# Antibody Fv variants against a Mucoromycotina cytochrome b5 heme-binding domain-containing protein

A helical lysine, with an arginine beside it, marks the binding site on this cytochrome b5 heme-binding domain-containing protein from Mucoromycotina. The same helix presents a tryptophan and a phenylalanine, so a basic patch adjoins an aromatic one. All structures and outcomes here are computed predictions, and none has been tested experimentally.

Target sequence: MATQKPEDKTFTASELARYNGDPSLPIYVAIKGDVFDVSSKREVYGVIGKGYNVFTGKDSSKALGKSSLKEEDCVADYKDLTKKEMETLEQWYAFFSKRYNIVGKVIPDNSCNKNKLMGTHADRIPLAKLAVL

Starting Fv: VH: QVQLVQSGAEVKKPGASVKVSCKASGYTLGDDSINWVRQAPGQGLEWMGWIKPGTGVTDYAQKVQGRVTMTADTSTSTAYMDLRSLRSDDTAVYYCARVNYQSPDKIDVVWGQGTTVTVSS VL: DIVMTQTPLSLSVTPGQPASISCKSSQSSDEPITPYFIYWYLQKPGQPPQLLIYEDSNRASGVPDRFSGSGSGTDFTLKISRVEAEDVGIYYCMQEYPSVDTFGQGTKVEIK

Predicted structure:
Amino acid sequence: MATQKPEDKTFTASELARYNGDPSLPIYVAIKGDVFDVSSKREVYGVIGKGYNVFTGKDSSKALGKSSLKEEDCVADYKDLTKKEMETLEQWYAFFSKRYNIVGKVIPDNSCNKNKLMGTHADRIPLAKLAVL
Amino acid sequence: QVQLVQSGAEVKKPGASVKVSCKASGYTLGDDSINWVRQAPGQGLEWMGWIKPGTGVTDYAQKVQGRVTMTADTSTSTAYMDLRSLRSDDTAVYYCARVNYQSPDKIDVVWGQGTTVTVSS
Amino acid sequence: DIVMTQTPLSLSVTPGQPASISCKSSQSSDEPITPYFIYWYLQKPGQPPQLLIYEDSNRASGVPDRFSGSGSGTDFTLKISRVEAEDVGIYYCMQEYPSVDTFGQGTKVEIK
Repeated sequence: MATQKPEDKTFTASELARYNGDPSLPIYVAIKGDVFDVSSKREVYGVIGKGYNVFTGKDSSKALGKSSLKEEDCVADYKDLTKKEMETLEQWYAFFSKRYNIVGKVIPDNSCNKNKLMGTHADRIPLAKLAVL
Repeated sequence: QVQLVQSGAEVKKPGASVKVSCKASGYTLGDDSINWVRQAPGQGLEWMGWIKPGTGVTDYAQKVQGRVTMTADTSTSTAYMDLRSLRSDDTAVYYCARVNYQSPDKIDVVWGQGTTVTVSS
Repeated sequence: DIVMTQTPLSLSVTPGQPASISCKSSQSSDEPITPYFIYWYLQKPGQPPQLLIYEDSNRASGVPDRFSGSGSGTDFTLKISRVEAEDVGIYYCMQEYPSVDTFGQGTKVEIK
């Protein structure tokens, strides 16, 4: 029973991973450590294994900075982004902040991420389609 | 019914500041963005920025960056726009607008009635 | 910096006839970082603006079906299938770019 405000809640990567399209659960995308509730756009985020679902249930900061739909890029560590990619990430963060509520923060998780899928044809989707979100 | 009621008209001299209030009724300020838009006499609409009242997160148009502060007091359901170092070209009607992105099937926008700010010597 | 260009700037319409307003964004659809949407507002004389169309083509609540929005990339259009006297006012397109909203210069619609 949580008595905290939504923005005070914490998620490990393992806890966050459940919020990735299950119809009985909300849909979350974490960006720069903040967990956004994107459930109002289930048609975009909620179709498991398709479209923009790849960003859900994890901190996808690097992928958003790179405009990438590759699952291996959906990671929190964005230290290696170029200046231009960092600007892209900041614009995505502002976009999400305007449209969606922050429901918590990601905290460290020592779990191994061995089960991530390798890259897909989704990495060839035009960026204009990604930008419509 | 959601309504936004703004403070009354203001007359200011160049270099002064103005603080326009926007009080929400029928709804408590929180998760919805409050945008500020102005319209100079005979001119079009100009976006100034937004605030998310529950978190205090803001973003401002570059033209007013450094001169504007947007705040909200959720206990009184009131948003504020403070514009400093006024110039004659800040003469405008200032609107607040609530944008609800959380409606399942549609975006809902509610506008305040506008506040006339006149900046003259 | 984004510029939204509306054409025409003024439009006189016989009642019952169609009207069409164009809005062109200076932001390229090929820009890799632009998640943006087009909104259409009507400002009737002496009133604040009211939302007609959100996210390119969706009608806002209470907006008659004679209003439709379309377009993609940098080119967007608002159509009024049959103009009525209550449709008089200034129409604005607006691009919602991440954290920045930019209005067009407006199109005045009046009845002949």

Binder residues are prefixed HC (heavy chain) or LC (light chain), and unprefixed residues belong to the target. Numbering is sequential along each chain. In the starting model, target K98 lies against HC W50 and HC Y101 and forms salt bridges with LC E96 and LC D101. Target R99 pairs with LC E55 and LC E96, while LC P35 rests on W92 and F95. Each mutant is made from, and compared with, the best design so far, called the parent sequence.

Mutant 1. With HC Y101→F and LC D101→I, predicted affinity falls sharply. In the parent sequence, the CDR-H3 tyrosine lies against K98 and R99, and the CDR-L3 aspartate pairs with K98. The mutant cannot be placed reliably on the target. Depriving the lysine of a charge partner is a plausible cause, although the two mutations are not separated.

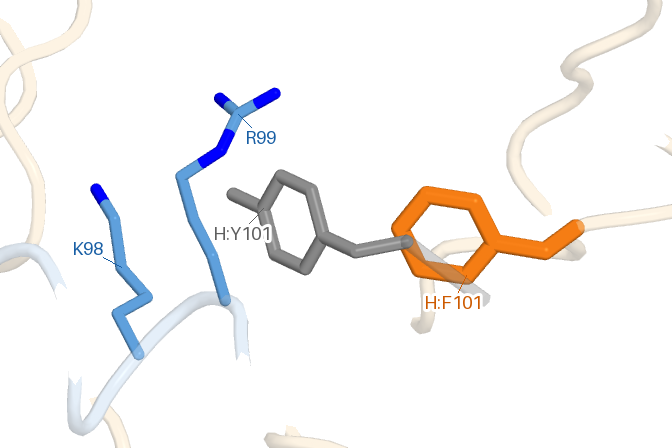
HC Y101→F, with the mutant laid onto the parent's pose, showing the old side chain in gray, the new one in orange and target K98 and R99 in blue. Each close-up shows one of several predicted models, with close polar atoms joined by dashes; the text goes by what most predictions agree on, which may be fewer bonds.

Mutant 2. HC D31→A leaves predicted affinity essentially unchanged. The CDR-H1 aspartate packs against N101 and hydrogen-bonds to it, whereas alanine only grazes it. The bond from HC S33 to the K98 backbone also disappears, so neither hydrogen bond seems essential. The mutation is not kept.

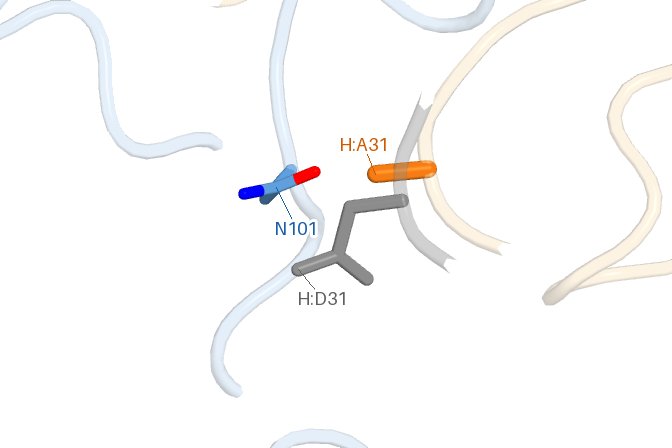
HC D31→A beside target N101.

Mutant 3. The combination of HC K52→I, HC Y101→A, LC S29→L and LC P98→V is predicted to bind much more weakly. Originally, HC K52 bonds to the backbone of S97 and Y100, HC Y101 covers K98 and R99, and LC P98 meets Q91, while LC S29 has no stable contact. No dependable pose emerges. Removing both a hydrogen-bond donor and a large packing surface may be responsible.

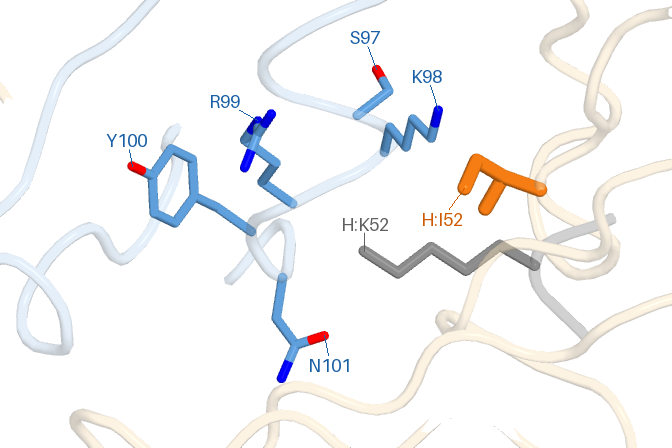
HC K52→I with target S97, K98, R99, Y100 and N101.

Mutant 4. HC Q102→R and LC P32→M together make little difference to predicted affinity. The glutamine's hydrogen bond to the R99 backbone gives way to glancing contact with S40 and R99, and the backbone bond from LC P32 to S67 is lost. Both interactions appear dispensable, and the parent sequence stays as it is.

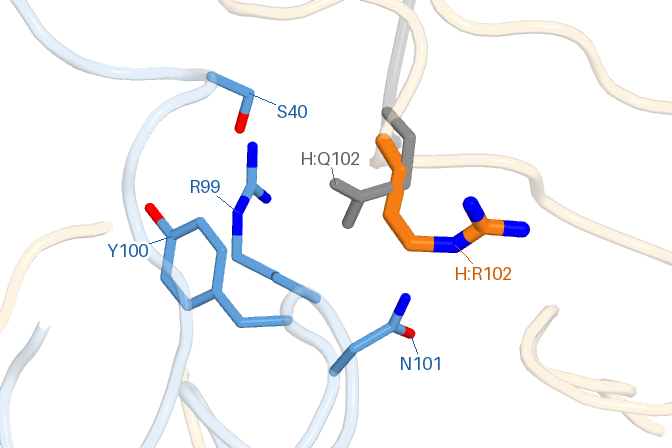
HC Q102→R near target S40, R99, Y100 and N101.

Mutant 5. After HC Y101→G and HC I107→R, both in CDR-H3, predicted affinity falls steeply. The parent's tyrosine packs against K98 and R99 and its isoleucine brushes R99, but the mutant's placement is too uncertain to assign contacts. Glycine may loosen the loop, and an arginine near R99 may be repelled.

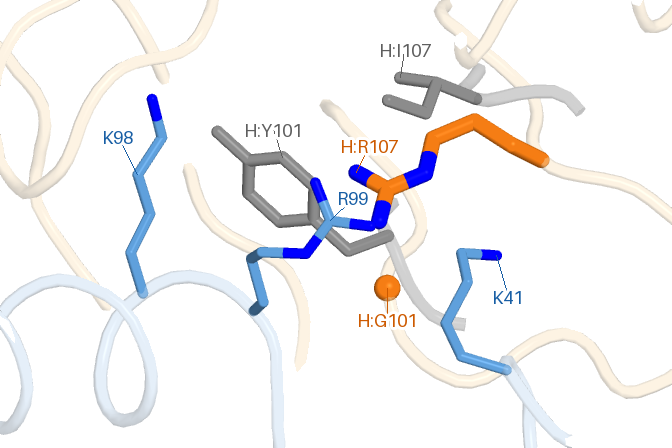
HC Y101→G and HC I107→R with target K41, K98 and R99.

Mutant 6. An Fv carrying HC Q102→F, LC P32→Q, LC Y36→I and LC E96→V is predicted to bind far more weakly. It has no trustworthy pose. The first two positions tolerate other substitutions in mutant 4, and LC Y36 has no persistent contact. Suspicion therefore falls on the loss of LC E96, whose salt bridges to K98 and R99 valine cannot form, though that mutation is not tested alone.

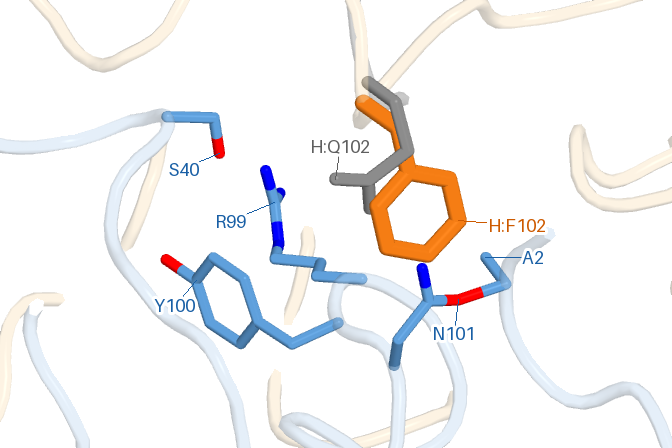
HC Q102→F with target A2, S40, R99, Y100 and N101.

Mutant 7. With HC Q102→V, LC I33→L, LC P35→L and LC P98→Y, predicted affinity rises sharply. Where LC P98 meets only Q91, the tyrosine spreads over Q91, W92 and F95 and its backbone bonds to K98. LC L33 packs against S67, replacing faint contacts with T88 and Q91, and LC L35 remains on W92 and F95. HC V102 gives up the bond to the R99 backbone. The pose shifts, adding a hydrogen bond from LC Y39 to R99 and contact between LC S99 and A94. Fuller coverage of the aromatic patch is a likely explanation, but no single mutation can be credited. All four enter the new parent sequence.

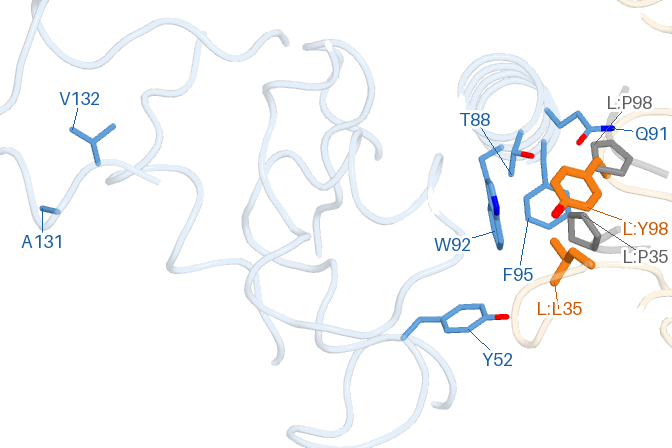
LC P98→Y and LC P35→L among target residues including Y52, Q91, W92 and F95.

Mutant 8. The reversion HC V102→Q is predicted to bind about as tightly as the parent sequence. Glutamine regains the hydrogen bond to the R99 backbone, where valine merely skims S40 and R99. The bond may only repay the cost of removing water from the amide. Valine is retained.

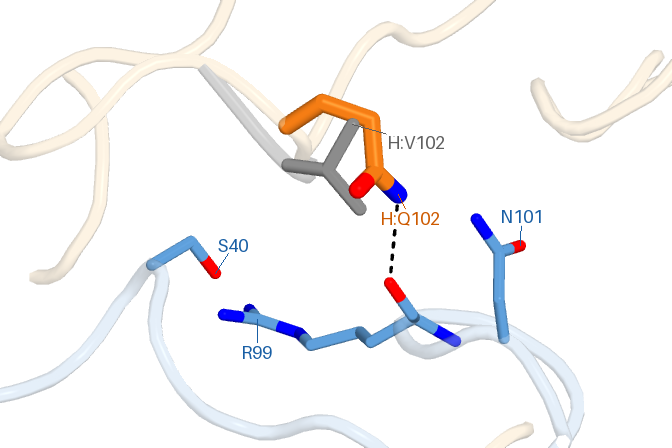
HC V102→Q beside target S40, R99 and N101.

Mutant 9. On introducing HC V102→N, predicted affinity holds steady. Asparagine extends the light contacts with S40 and R99 to Y100 and N101 without forming a firm interaction. The parent sequence is unchanged.

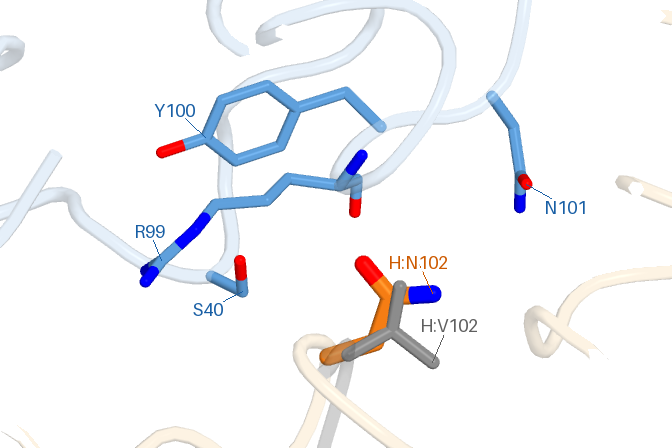
HC V102→N with target S40, R99, Y100 and N101.

Mutant 10. HC S33→R yields an Fv predicted to bind much more weakly. The CDR-H1 serine bonds to the K98 backbone. Arginine keeps that bond, adds one to the Y100 backbone and packs against K98, but the pose shifts and LC Y98 loses its backbone bond to K98. Despite its added contacts, a long cationic side chain probably fits poorly beside this lysine.

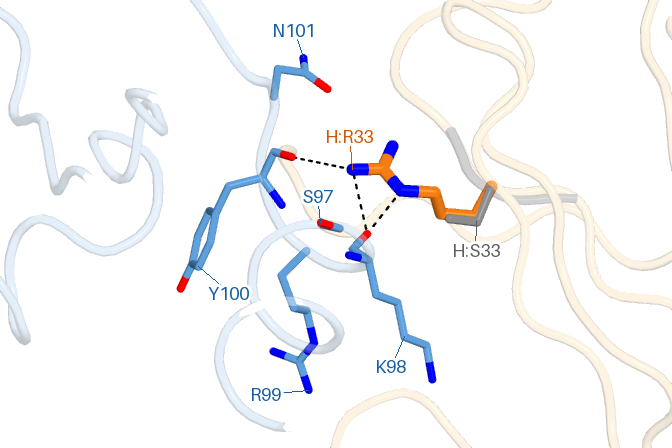
HC S33→R, with the old binder laid onto the new pose, near target S97, K98, R99, Y100 and N101.

Mutant 11. With the reversion LC L35→P, predicted affinity rises. Both residues lie on W92 and F95, but the pose moves: LC L33 reaches F55 and LC F37 reaches R99, while a salt bridge from LC E31 to K84 and the backbone bond from LC Y98 to K98 are lost. Proline may hold CDR-L1 in a shape that helps its neighbors pack. This mutant becomes the parent sequence.

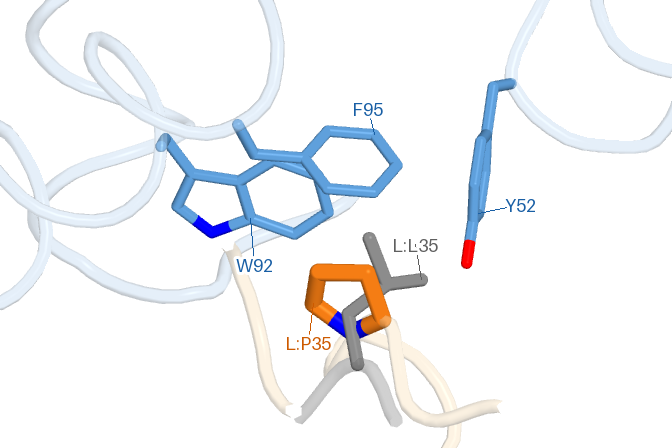
LC L35→P against target Y52, W92 and F95.

Mutant 12. HC K52→Y is predicted to bind more weakly. The CDR-H2 lysine bonds to N101 and to the backbone of S97 and Y100. Tyrosine keeps the N101 bond but trades the others for packing against K98, Y100 and N101. Elsewhere, LC L33 leaves F55 and LC Y39 loses its bond to R99. An ammonium group seems better suited than a ring to the backbone carbonyls at the helix end.

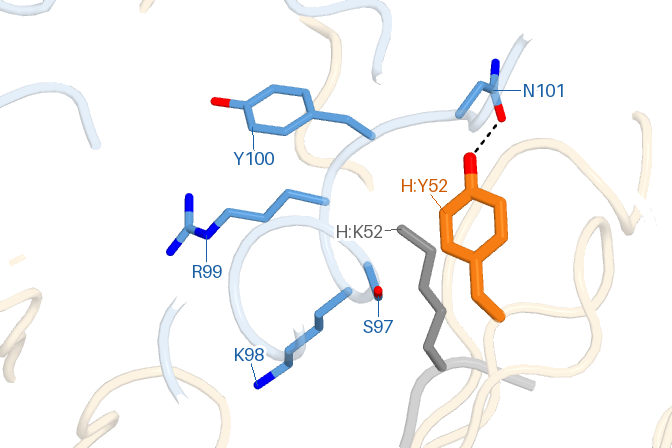
HC K52→Y with target S97, K98, R99, Y100 and N101.

Mutant 13. Pairing HC V102→N with LC Y36→T gives an Fv predicted to bind more tightly. Asparagine adds only a faint touch on N101 to those on S40, R99 and Y100, and neither LC Y36 nor LC T36 engages the target consistently. The contacts do not explain the gain. The neutral result of mutant 9 hints at a role for threonine, but comes from a different parent. Both mutations are carried forward.

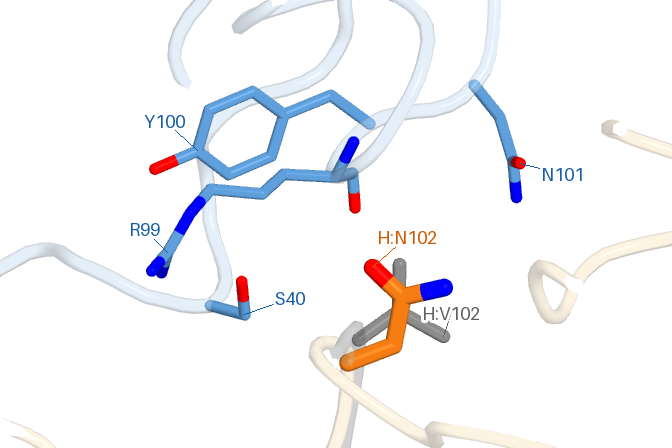
HC V102→N near target S40, R99, Y100 and N101.

Mutant 14. When LC P35→M accompanies LC Y98→P, predicted affinity falls greatly. Methionine keeps W92 but leaves F95 for Y45, Y52 and F96, and LC P98 meets Q91, W92 and F95 as the tyrosine does. LC P32, LC T34 and LC E96 gain contacts with S67, Y52 and F95, respectively, while LC F37 loses F95 and LC S99 loses A94. The rearranged loops may cover the helix less well, and either mutation could be responsible.

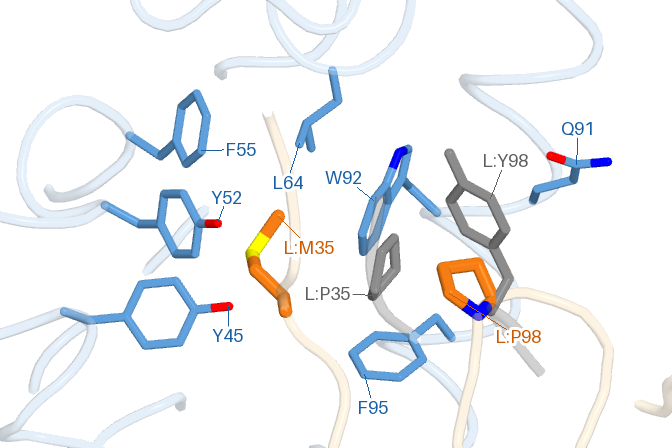
LC P35→M and LC Y98→P among target residues including Y45, Y52, Q91, W92 and F95.

Mutant 15. Together, HC Y101→E, HC P104→A, LC Y39→F and LC E55→D leave predicted affinity about level. LC F39 lacks the hydroxyl that bonds to R99, the shorter LC D55 loses the salt bridges to K41 and R99, and HC S33 releases the K98 backbone. HC E101 leaves K98 but forms a salt bridge with R99, and HC A104 settles against S40. HC N102, HC S103 and LC F37 gain interactions with Y100, K41 and L133, respectively. Gains and losses appear to cancel, and the mutations are not kept.

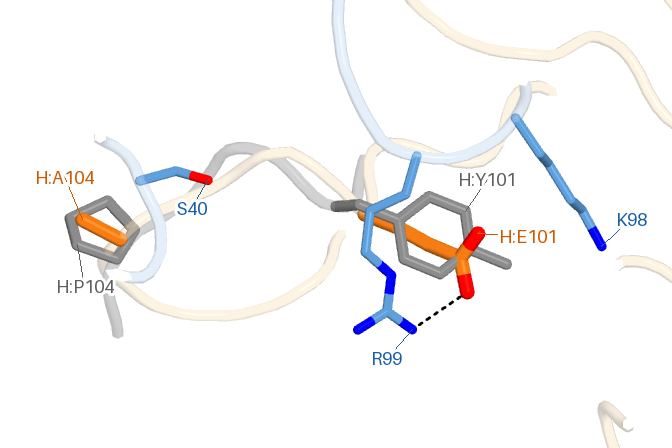
HC Y101→E and HC P104→A with target S40, K98 and R99.

Mutant 16. HC T28→R has no appreciable effect on predicted affinity. Neither side chain at this CDR-H1 position makes lasting contact with the target, and the parent sequence stands.

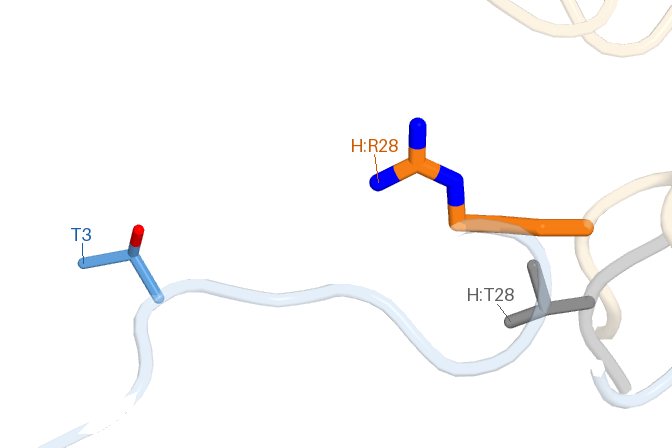
HC T28→R with target T3.

The best design overall is mutant 13, which has a confidently modelled interface and is predicted to bind far more tightly than the starting Fv. It differs from the start by HC Q102→N, LC I33→L, LC Y36→T and LC P98→Y.

Final Fv: VH: QVQLVQSGAEVKKPGASVKVSCKASGYTLGDDSINWVRQAPGQGLEWMGWIKPGTGVTDYAQKVQGRVTMTADTSTSTAYMDLRSLRSDDTAVYYCARVNYNSPDKIDVVWGQGTTVTVSS VL: DIVMTQTPLSLSVTPGQPASISCKSSQSSDEPLTPTFIYWYLQKPGQPPQLLIYEDSNRASGVPDRFSGSGSGTDFTLKISRVEAEDVGIYYCMQEYYSVDTFGQGTKVEIK

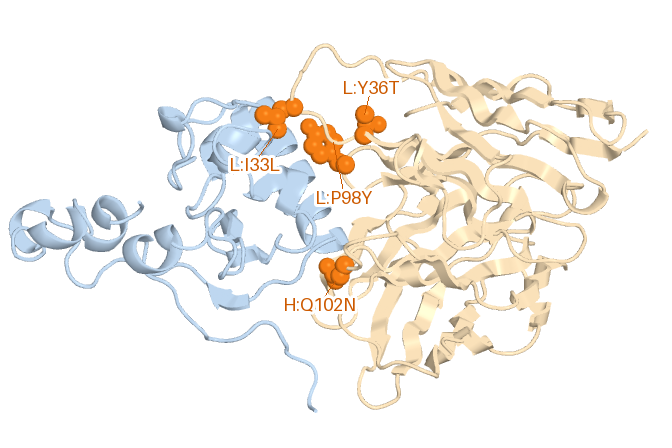
The final complex, with the target in pale blue, the binder in pale orange and side chains that differ from the start as orange spheres.

The predictions favor a binder that surrounds target K98 and R99 with carboxylates, here LC E55, LC E96 and LC D101, and flanks them with aromatic residues such as HC W50, HC Y101 and LC F37. The partners of R99 can be partly exchanged, with glutamate tolerated in place of HC Y101 in one combination. Over W92 and F95, the favored set is LC L33, the rigid LC P35 and the broad ring of LC Y98. At the helix end, the models prefer a small residue such as HC S33 and a hydrogen-bond donor such as HC K52, whereas HC positions 28, 31 and 102 are more permissive. The predictions argue against arginine at HC 33, tyrosine at HC 52, and combinations that replace LC E96 or LC D101 with a hydrophobic residue or trim HC Y101 to alanine or glycine.